Designing a nanobody against a nucleotidyl transferase domain

The target is a polymerase nucleotidyl transferase domain-containing protein from Candidatus Collierbacteria, and the sequence used here may be a single domain of it. The site spans strands, loops and helices, mixing acidic and polar side chains with hydrophobic patches.

Target sequence: MVKKTIKPNILKLVKQYGQLVKHKWPVDQVILFGSQAKGTTHEWSDIDICIVSPQFGKDFFDEKSQLRRLTDKISSKIEPTPMNPIALQSKYNTLSTEIRKYGIEVKI

Starting nanobody, 116 residues: EVQLVESGGGLVQAGGSLGLSCSASGLILSLGKDGWYRQAPGKQREFVARIYTDGSTAYADTVKGRFTISRDNAKNTVYLQMNSLKPEDTAVYYCSSLVNIPNLYWGQGTLVTVSS

Predicted complex (target, then binder):
């Protein structure tokens, strides 16, 4: 059985970033997705992290911008995506579908 | 089979108080991110309150200071205490629990009507 695994150094960065984000927003989930979660990437690719909060969904660009400003303290490779938990359930959103299928939740 | 069952809804005068309960079977609420949402006629379902596995809480701006979410782990039950109720709080209130990617579970809802 092939099991999805996160490299230890990536997991550490994701946990550090998630903890930093929790200082500003309530966080339901931190989910690694994209090539890092699929194991289909070069190891220096972006670290795609979905931050699920019940308070996101008001202004995506502002929310994403605020999340990106926090990456400076952790790693410039982190690419954060804000997500509302209801939007994550949407069957009509390609990104939500990818996250549900391949995403790896990281406990913070 | 997961089941979330709300109770405590009813008619209350503006300025009054009401307590809602949500009992769960088929899952352990203390392992999830539990919450309350509401839906008024003709509106989208909106976030009200969340309680996390570590006991921390979050609220929508419209209810902060008036509503309190809590959880009794022994009873596998989450509560919403609603004070200083306004007619704008009239809605069907839904219990929710987020356990795994992407399992957001819902109850059937309980109607709260706040009369002026």
């Amino acid at each position: 059985m092939v099991k999805k695994t996160i490299k230890p150094n990536i997991l550490k960065l994701v946990k550090q970033y998630g903890q930093l984000v929790k200082h500003k927003w309530p966080v339901d989930q931190v989910i690694l997705f994209g090539s890092q979660a699929k194991g289909t990437t070069h190891e220096w690719s972006d670290i795609d992290i979905c931050i699920v909060s019940p308070q996101f969904g008001k202004d995506f660009f502002d929310e994403k911008s605020q999340l990106r400003r926090l990456t400076d303290k952790i790693s410039s490779k982190i690419e954060p995506t804000p997500m509302n938990p209801i939007a994550l359930q949407s069957k009509y959103n390609t990104l939500s579908t990818e996250i549900r299928k391949y995403g790896i939740e990281v406990k913070i | 089979e997961v089941q979330l069952v709300e109770s405590g809804g009813g008619l209350v005068q503006a300025g009054g108080s009401l307590g809602l309960s949500c009992s769960a079977s088929g899952l352990i609420l203390s392992l999830g991110k539990d919450g309350w949402y509401r839906q008024a006629p003709g509106k989208q379902r909106e976030f009200v309150a969340r309680i996390y596995t570590d006991g921390s809480t979050a609220y929508a701006d419209t209810v902060k200071g008036r509503f309190t979410i809590s959880r009794d782990n022994a009873k596998n039950t989450v509560y919403l205490q609603m004070n200083s109720l306004k007619p704008e709080d009239t809605a069907v209130y839904y219990c929710s629990s987020l356990v795994n990617i992407p399992n957001l579970y819902w109850g059937q809802g309980t109607l709260v009507t706040v009369s002026s």

None of these binders has been made or tested, so every structure and outcome is a prediction. Numbering runs sequentially along each chain and follows no antibody scheme. Residues belong to the nanobody unless marked as the target's. Each step mutates the running best, initially the starting design.

What does p.Leu98Ile do in CDR3, where leucine rests against target Asp28 and Gln29? It is predicted to improve binding and becomes the running best. Ile98 keeps both contacts and reaches target Pro85. Elsewhere, Ile101 meets target Gly103, while Tyr59 loses its backbone hydrogen bond to target Gln55. Branching closer to the backbone may seat the loop more snugly.

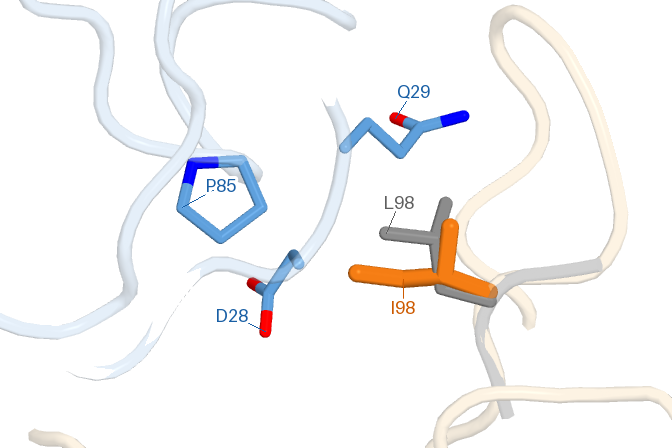
The p.Leu98Ile mutation, with the old side chain gray, the new one orange, and target Asp28, Gln29 and Pro85 blue. These views use one predicted model apiece and draw its polar contacts as dashes; the discussion ignores those that don't recur across predictions.

How does p.Arg50His fare, given that this CDR2 arginine forms a salt bridge with target Asp28? Predicted binding is far weaker, and no reliable binding arrangement emerges. Histidine is shorter and mostly neutral, so it probably cannot replace that charge pairing.

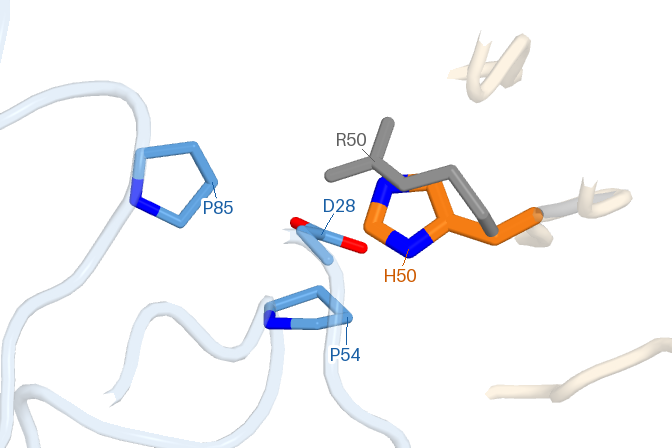
The p.Arg50His variant overlaid on the earlier pose, near target Asp28, Pro54 and Pro85.

What about p.Ser30Gly, at a CDR1 serine with no consistent target contact? It is predicted to impair binding severely, leaving the nanobody's placement uncertain. The contacts do not explain this, though glycine might loosen the loop.

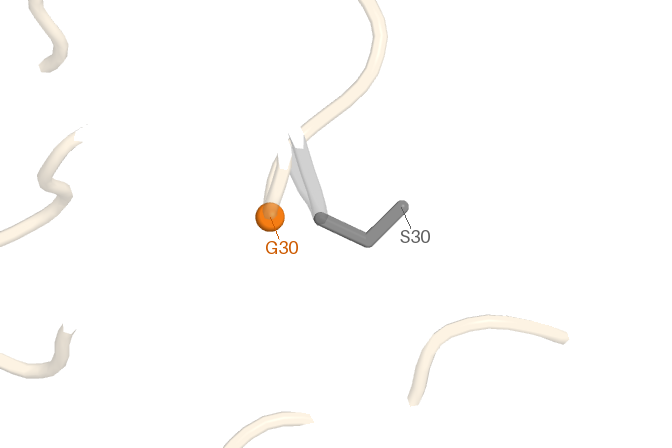
The p.Ser30Gly variant on the earlier pose, with no target residue close enough to draw.

What follows from p.Ala58Met, where a CDR2 alanine lies against target Pro26? Predicted binding is much weaker. Methionine keeps that contact and adds target Gln55, but Ile101 loses target Gly103, and Lys33 comes near the similarly charged target Lys107. The added bulk may shift the nanobody unfavorably.

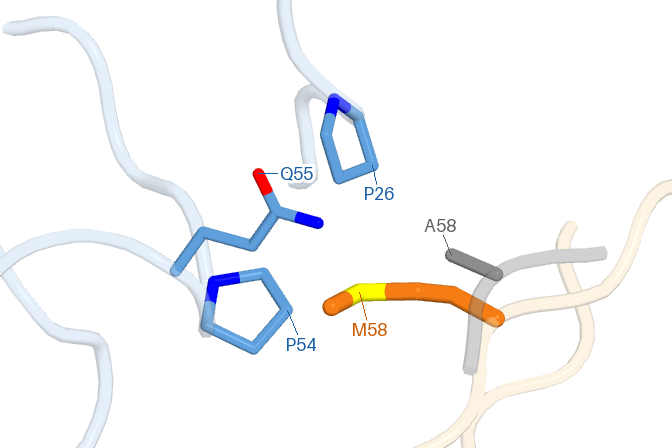
The p.Ala58Met mutation beside target Pro26, Pro54 and Gln55.

How do p.Arg50Thr and p.Asn103Glu work together? Arg50 pairs with target Asp28, while Asn103 in CDR3 only grazes target Gln89. The pair is predicted to impair binding greatly, with no dependable model of the complex. Losing the salt bridge would fit the histidine result, although the glutamate may also contribute.

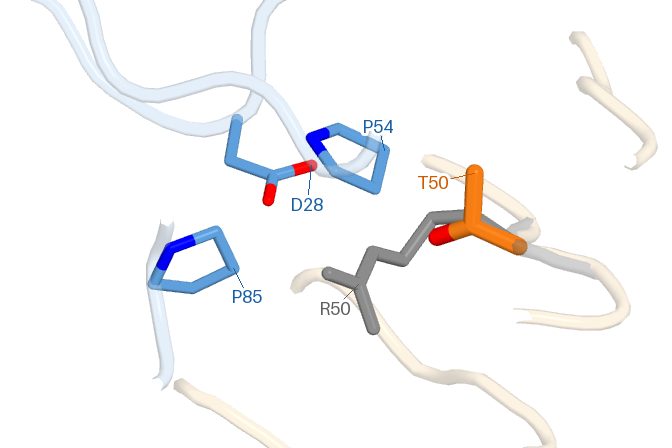
The p.Arg50Thr mutation overlaid on the earlier pose, with target Asp28, Pro54 and Pro85.

What happens with p.Lys33Ile plus p.Leu104Ile? Lys33 in CDR1 hydrogen-bonds to the backbone of target Asp28 and forms a salt bridge with target Glu105. Leu104 in CDR3 covers target Pro85, Ile86 and Gln89. Predicted binding is far weaker, and the new contacts are uncertain. Isoleucine cannot make lysine's polar bonds, a plausible cause, but neither mutation is tried alone.

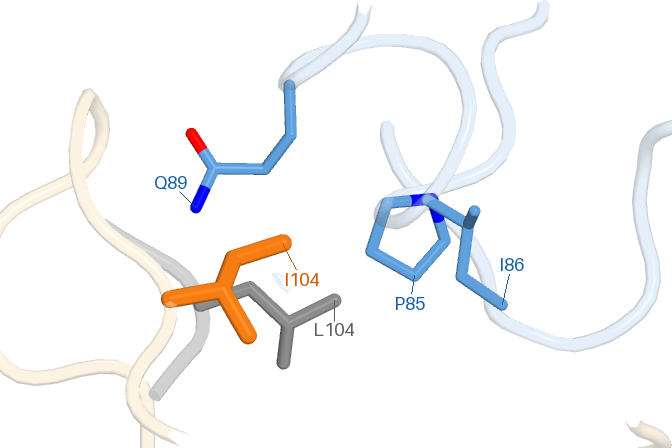
The p.Leu104Ile mutation on the earlier pose, beside target Pro85, Ile86 and Gln89.

What comes of combining p.Pro102Arg and p.Leu104Gln? Pro102 in CDR3 touches target Leu88 and Arg100, and its backbone hydrogen-bonds to target Gln89. Leu104 sits on target Pro85, Ile86 and Gln89. Predicted binding is stronger, and both mutations join Ile98 in the running best.

Arg102 lies along target Arg100 and hydrogen-bonds to its backbone, while Gln104 only brushes leucine's former partners. Ile101 gains contact with target Ile99 and a backbone hydrogen bond to target Gln89. These gains may outweigh the lost packing, though this step alone cannot apportion credit.

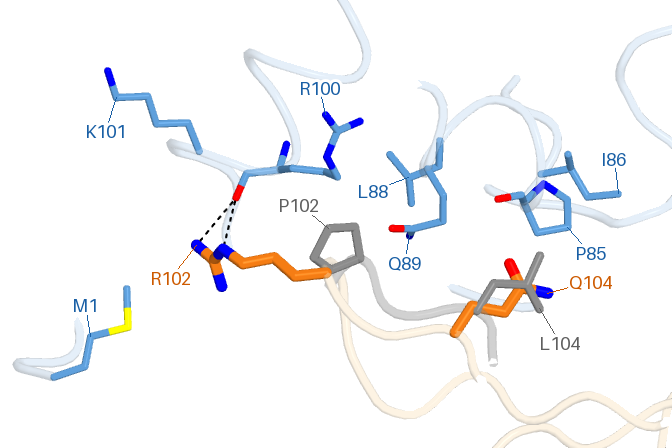
The p.Pro102Arg and p.Leu104Gln mutations among target Pro85, Ile86, Leu88, Gln89 and Arg100.

How does p.Asn100Arg affect CDR3, where the asparagine's backbone hydrogen-bonds to target Gln29? It is predicted to impair binding sharply, and the nanobody finds no convincing position. A backbone bond need not depend on the side chain, so the cause is unclear. Arginine may crowd the loop or repel nearby target Lys107.

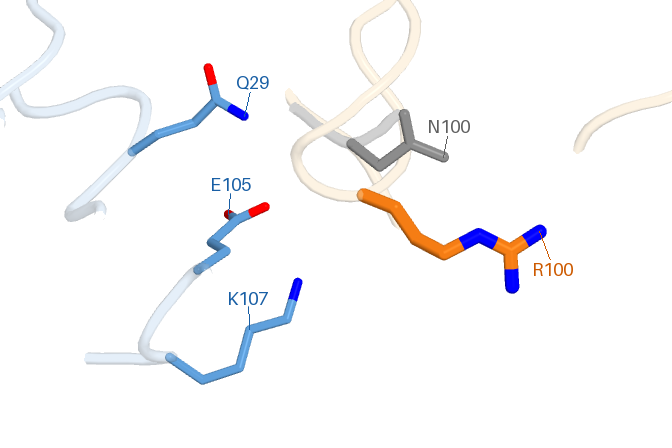
The p.Asn100Arg variant overlaid on the earlier pose, with target Gln29, Glu105 and Lys107.

What is the effect of p.Ala58Tyr with p.Ile98Leu? Ala58 touches target Pro26, and Ile98 touches target Asp28 and Gln29. Predicted binding is much weaker. Tyr58 spreads over target Pro26, Pro54 and Gln55, but Leu98 retains only target Gln29. Asn100 loses its backbone bond, and Ile101 loses target Ile99. As with methionine, bulk at 58 may disturb CDR3's fit, and undoing the first step could add to the cost.

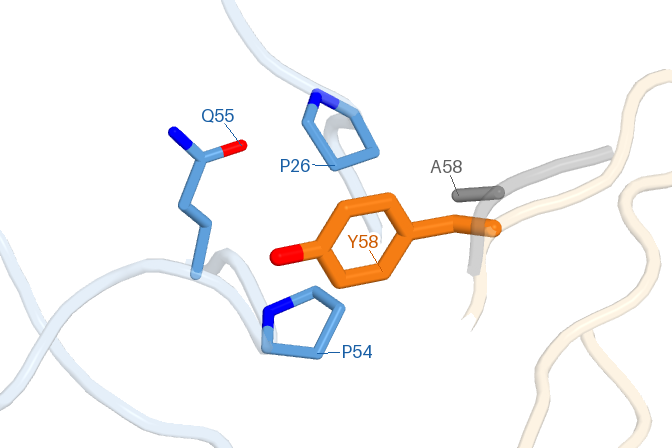
The p.Ala58Tyr mutation next to target Pro26, Pro54 and Gln55.

Where do p.Tyr52Ile and p.Arg102Ala lead? Tyr52 in CDR2 lies across target Pro26, Val27 and Asp28, hydrogen-bonding to the aspartate, while Arg102 holds target Arg100. Together they are predicted to impair binding heavily, and no trustworthy complex results. Both replacements remove a hydrogen-bonding side chain, and either loss could matter.

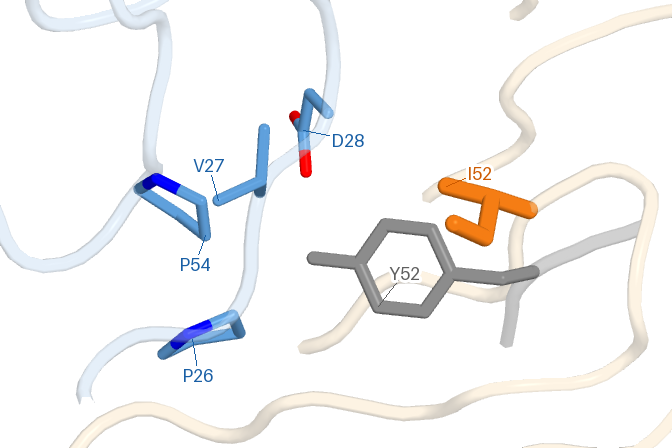
The p.Tyr52Ile mutation with target Pro26, Val27, Asp28 and Pro54.

What about p.Lys33Arg alongside p.Asp54Ser? Lys33 links target Asp28 and Glu105, and Asp54 in CDR2 skims target Lys22. Predicted binding is far weaker, with the interface unresolved. Arginine keeps the charge but may not fit lysine's spot, or removing Asp54 may cost an electrostatic attraction.

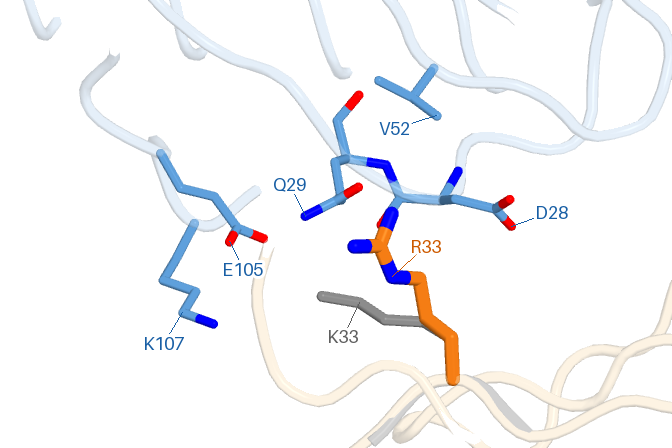
The p.Lys33Arg mutation on the earlier pose, near target Asp28, Gln29, Glu105 and Lys107.

How does p.Arg102Val fare, replacing the side chain that rests on target Arg100 and bonds to its backbone? It is predicted to impair binding severely, and its contacts cannot be assigned. Valine lacks arginine's reach and side-chain hydrogen-bond donors. Proline lacks them too, yet gives a defined complex, perhaps because it shapes the loop in a way valine cannot.

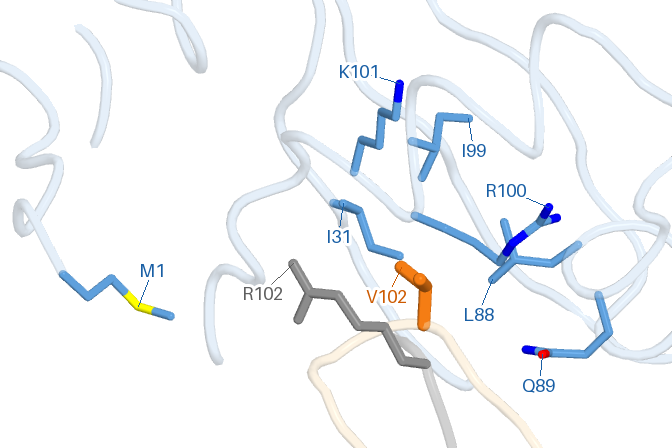
The p.Arg102Val mutation near target Leu88, Gln89, Ile99 and Arg100.

What do p.Tyr52Trp and p.Ile101Phe bring? Tyr52 covers target Pro26 through Asp28, while Ile101 nestles among target Ile31, Ile99, Arg100, Gly103, Ile104 and Glu105. Predicted binding is much weaker, without a settled orientation. Either larger ring may be too bulky for its site.

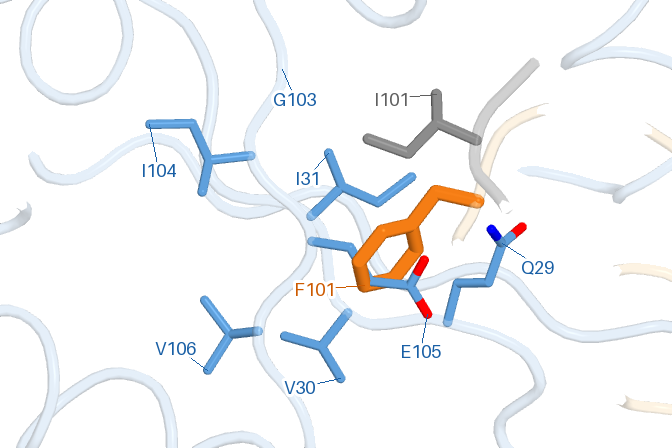
The p.Ile101Phe mutation overlaid on the earlier pose, with target Ile31, Gly103, Ile104 and Glu105.

And what of p.Ile101Leu alone, in that same pocket around target Ile31? Predicted binding is far weaker, and the complex cannot be modelled with confidence. Leucine matches isoleucine in size and is similarly hydrophobic, so the position of the branch appears to matter.

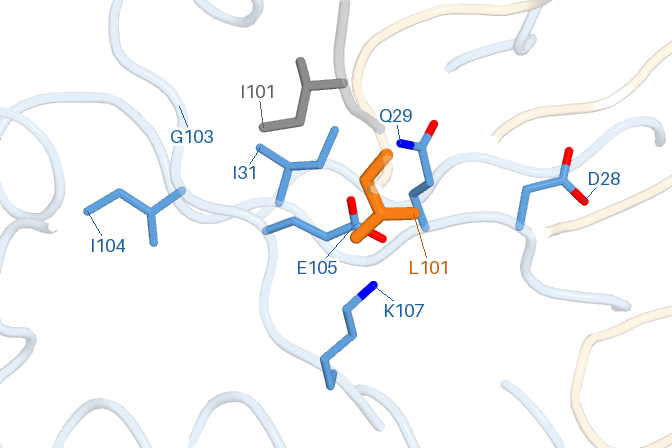
The p.Ile101Leu variant on the earlier pose, beside target Gln29, Ile31, Ile104 and Glu105.

How do p.Tyr52Arg and p.Arg102Glu play out? The existing side chains hydrogen-bond to target Asp28 and the backbone of target Arg100, respectively. The mutations are predicted to impair binding greatly, leaving no clear interface. Glutamate cannot donate arginine's hydrogen bond, and arginine at 52 may be a poor substitute for a flat ring, even beside an acidic residue.

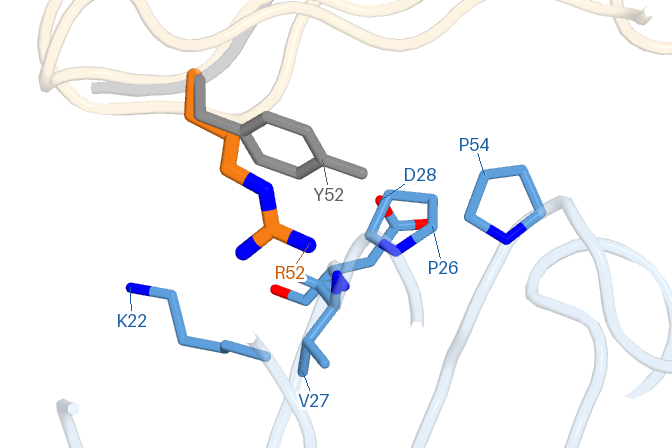
The p.Tyr52Arg mutation on the earlier pose, with target Lys22, Pro26, Val27 and Asp28.

What results from p.Ile98Gln plus p.Gln104Thr? Ile98 sits against target Asp28 and Gln29, while Gln104 lightly contacts target Pro85, Ile86 and Gln89. Predicted binding is much weaker, and the bound geometry is uncertain. Glutamine may give up useful nonpolar packing at 98, though threonine's share is unknown.

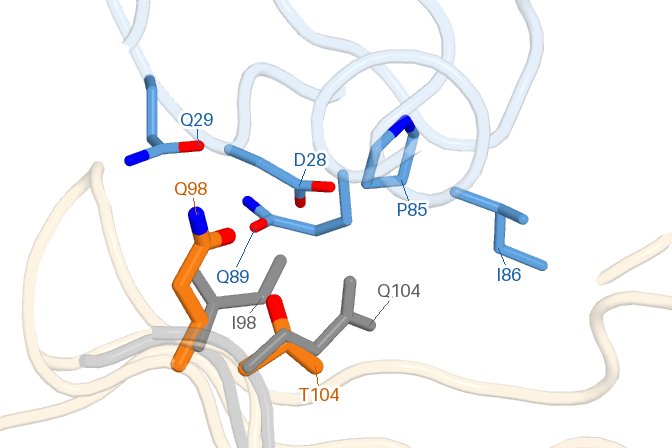
The p.Ile98Gln and p.Gln104Thr mutations on the earlier pose, with target Asp28, Gln29, Pro85, Ile86 and Gln89.

What does p.Gln104Leu do, where glutamine just brushes target Pro85, Ile86 and Gln89? It is predicted to improve binding and enters the running best. Leucine settles against target Ile86 and Gln89, probably covering this partly hydrophobic helix surface better. That points to Arg102 as the source of the earlier paired gain.

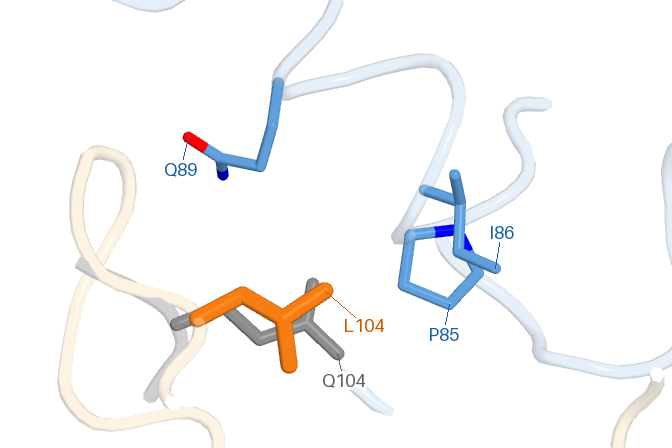
The p.Gln104Leu mutation beside target Pro85, Ile86 and Gln89.

How do p.Asn100His and p.Ile101Asn fare? Asn100 bonds through its backbone to target Gln29, and Ile101 does likewise to target Gln89 while filling the pocket by target Ile31. Predicted binding is far weaker, with no reliable placement. Burying a polar asparagine there is probably costly, although histidine could also interfere.

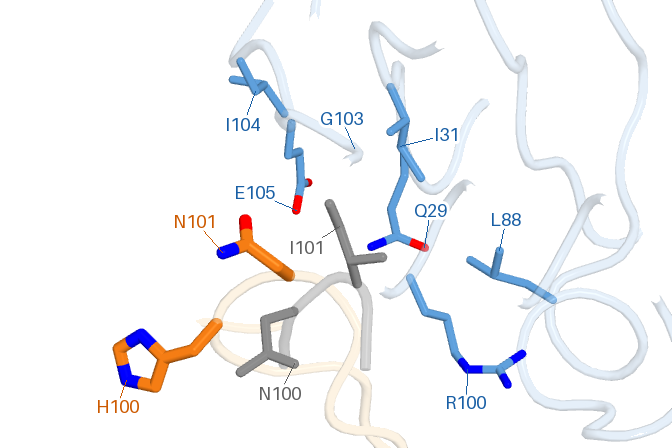
The p.Asn100His and p.Ile101Asn mutations on the earlier pose, near target Gln29, Ile31, Arg100 and Glu105.

The best design overall carries p.Leu98Ile and p.Pro102Arg, with position 104 back to its original leucine. Its predicted binding is far stronger than the starting nanobody's, and its interface is modelled with confidence.

Final sequence: EVQLVESGGGLVQAGGSLGLSCSASGLILSLGKDGWYRQAPGKQREFVARIYTDGSTAYADTVKGRFTISRDNAKNTVYLQMNSLKPEDTAVYYCSSIVNIRNLYWGQGTLVTVSS

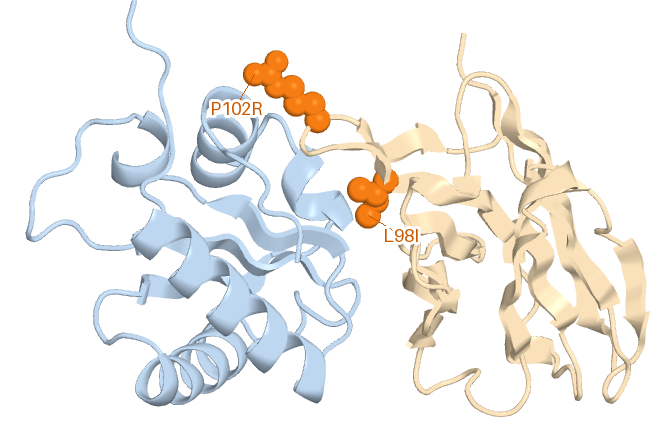
The final complex, with the target pale blue, the nanobody pale orange, and the side chains changed from the start as orange spheres.

The predictions favor a binder that surrounds target Asp28 with polar partners: Arg50 for a salt bridge, Tyr52 for a hydrogen bond and ring packing, and Lys33 to link its backbone to target Glu105. In CDR3, they favor isoleucine at 98 and 101, Asn100 with its backbone bond to target Gln29, and an arginine at 102 that reaches the backbone of target Arg100. Hydrophobic Leu104 suits the patch at target Ile86. Framework Tyr37 and Trp106 share that patch and Phe47 meets target Pro54, though these three are never varied.

The predictions argue against bulk at 58, glycine at 30, losing the positive charge at 50, arginine at 100 and valine at 102. Above all, they suggest matching shape as well as chemistry, since even leucine is a poor replacement for Ile101.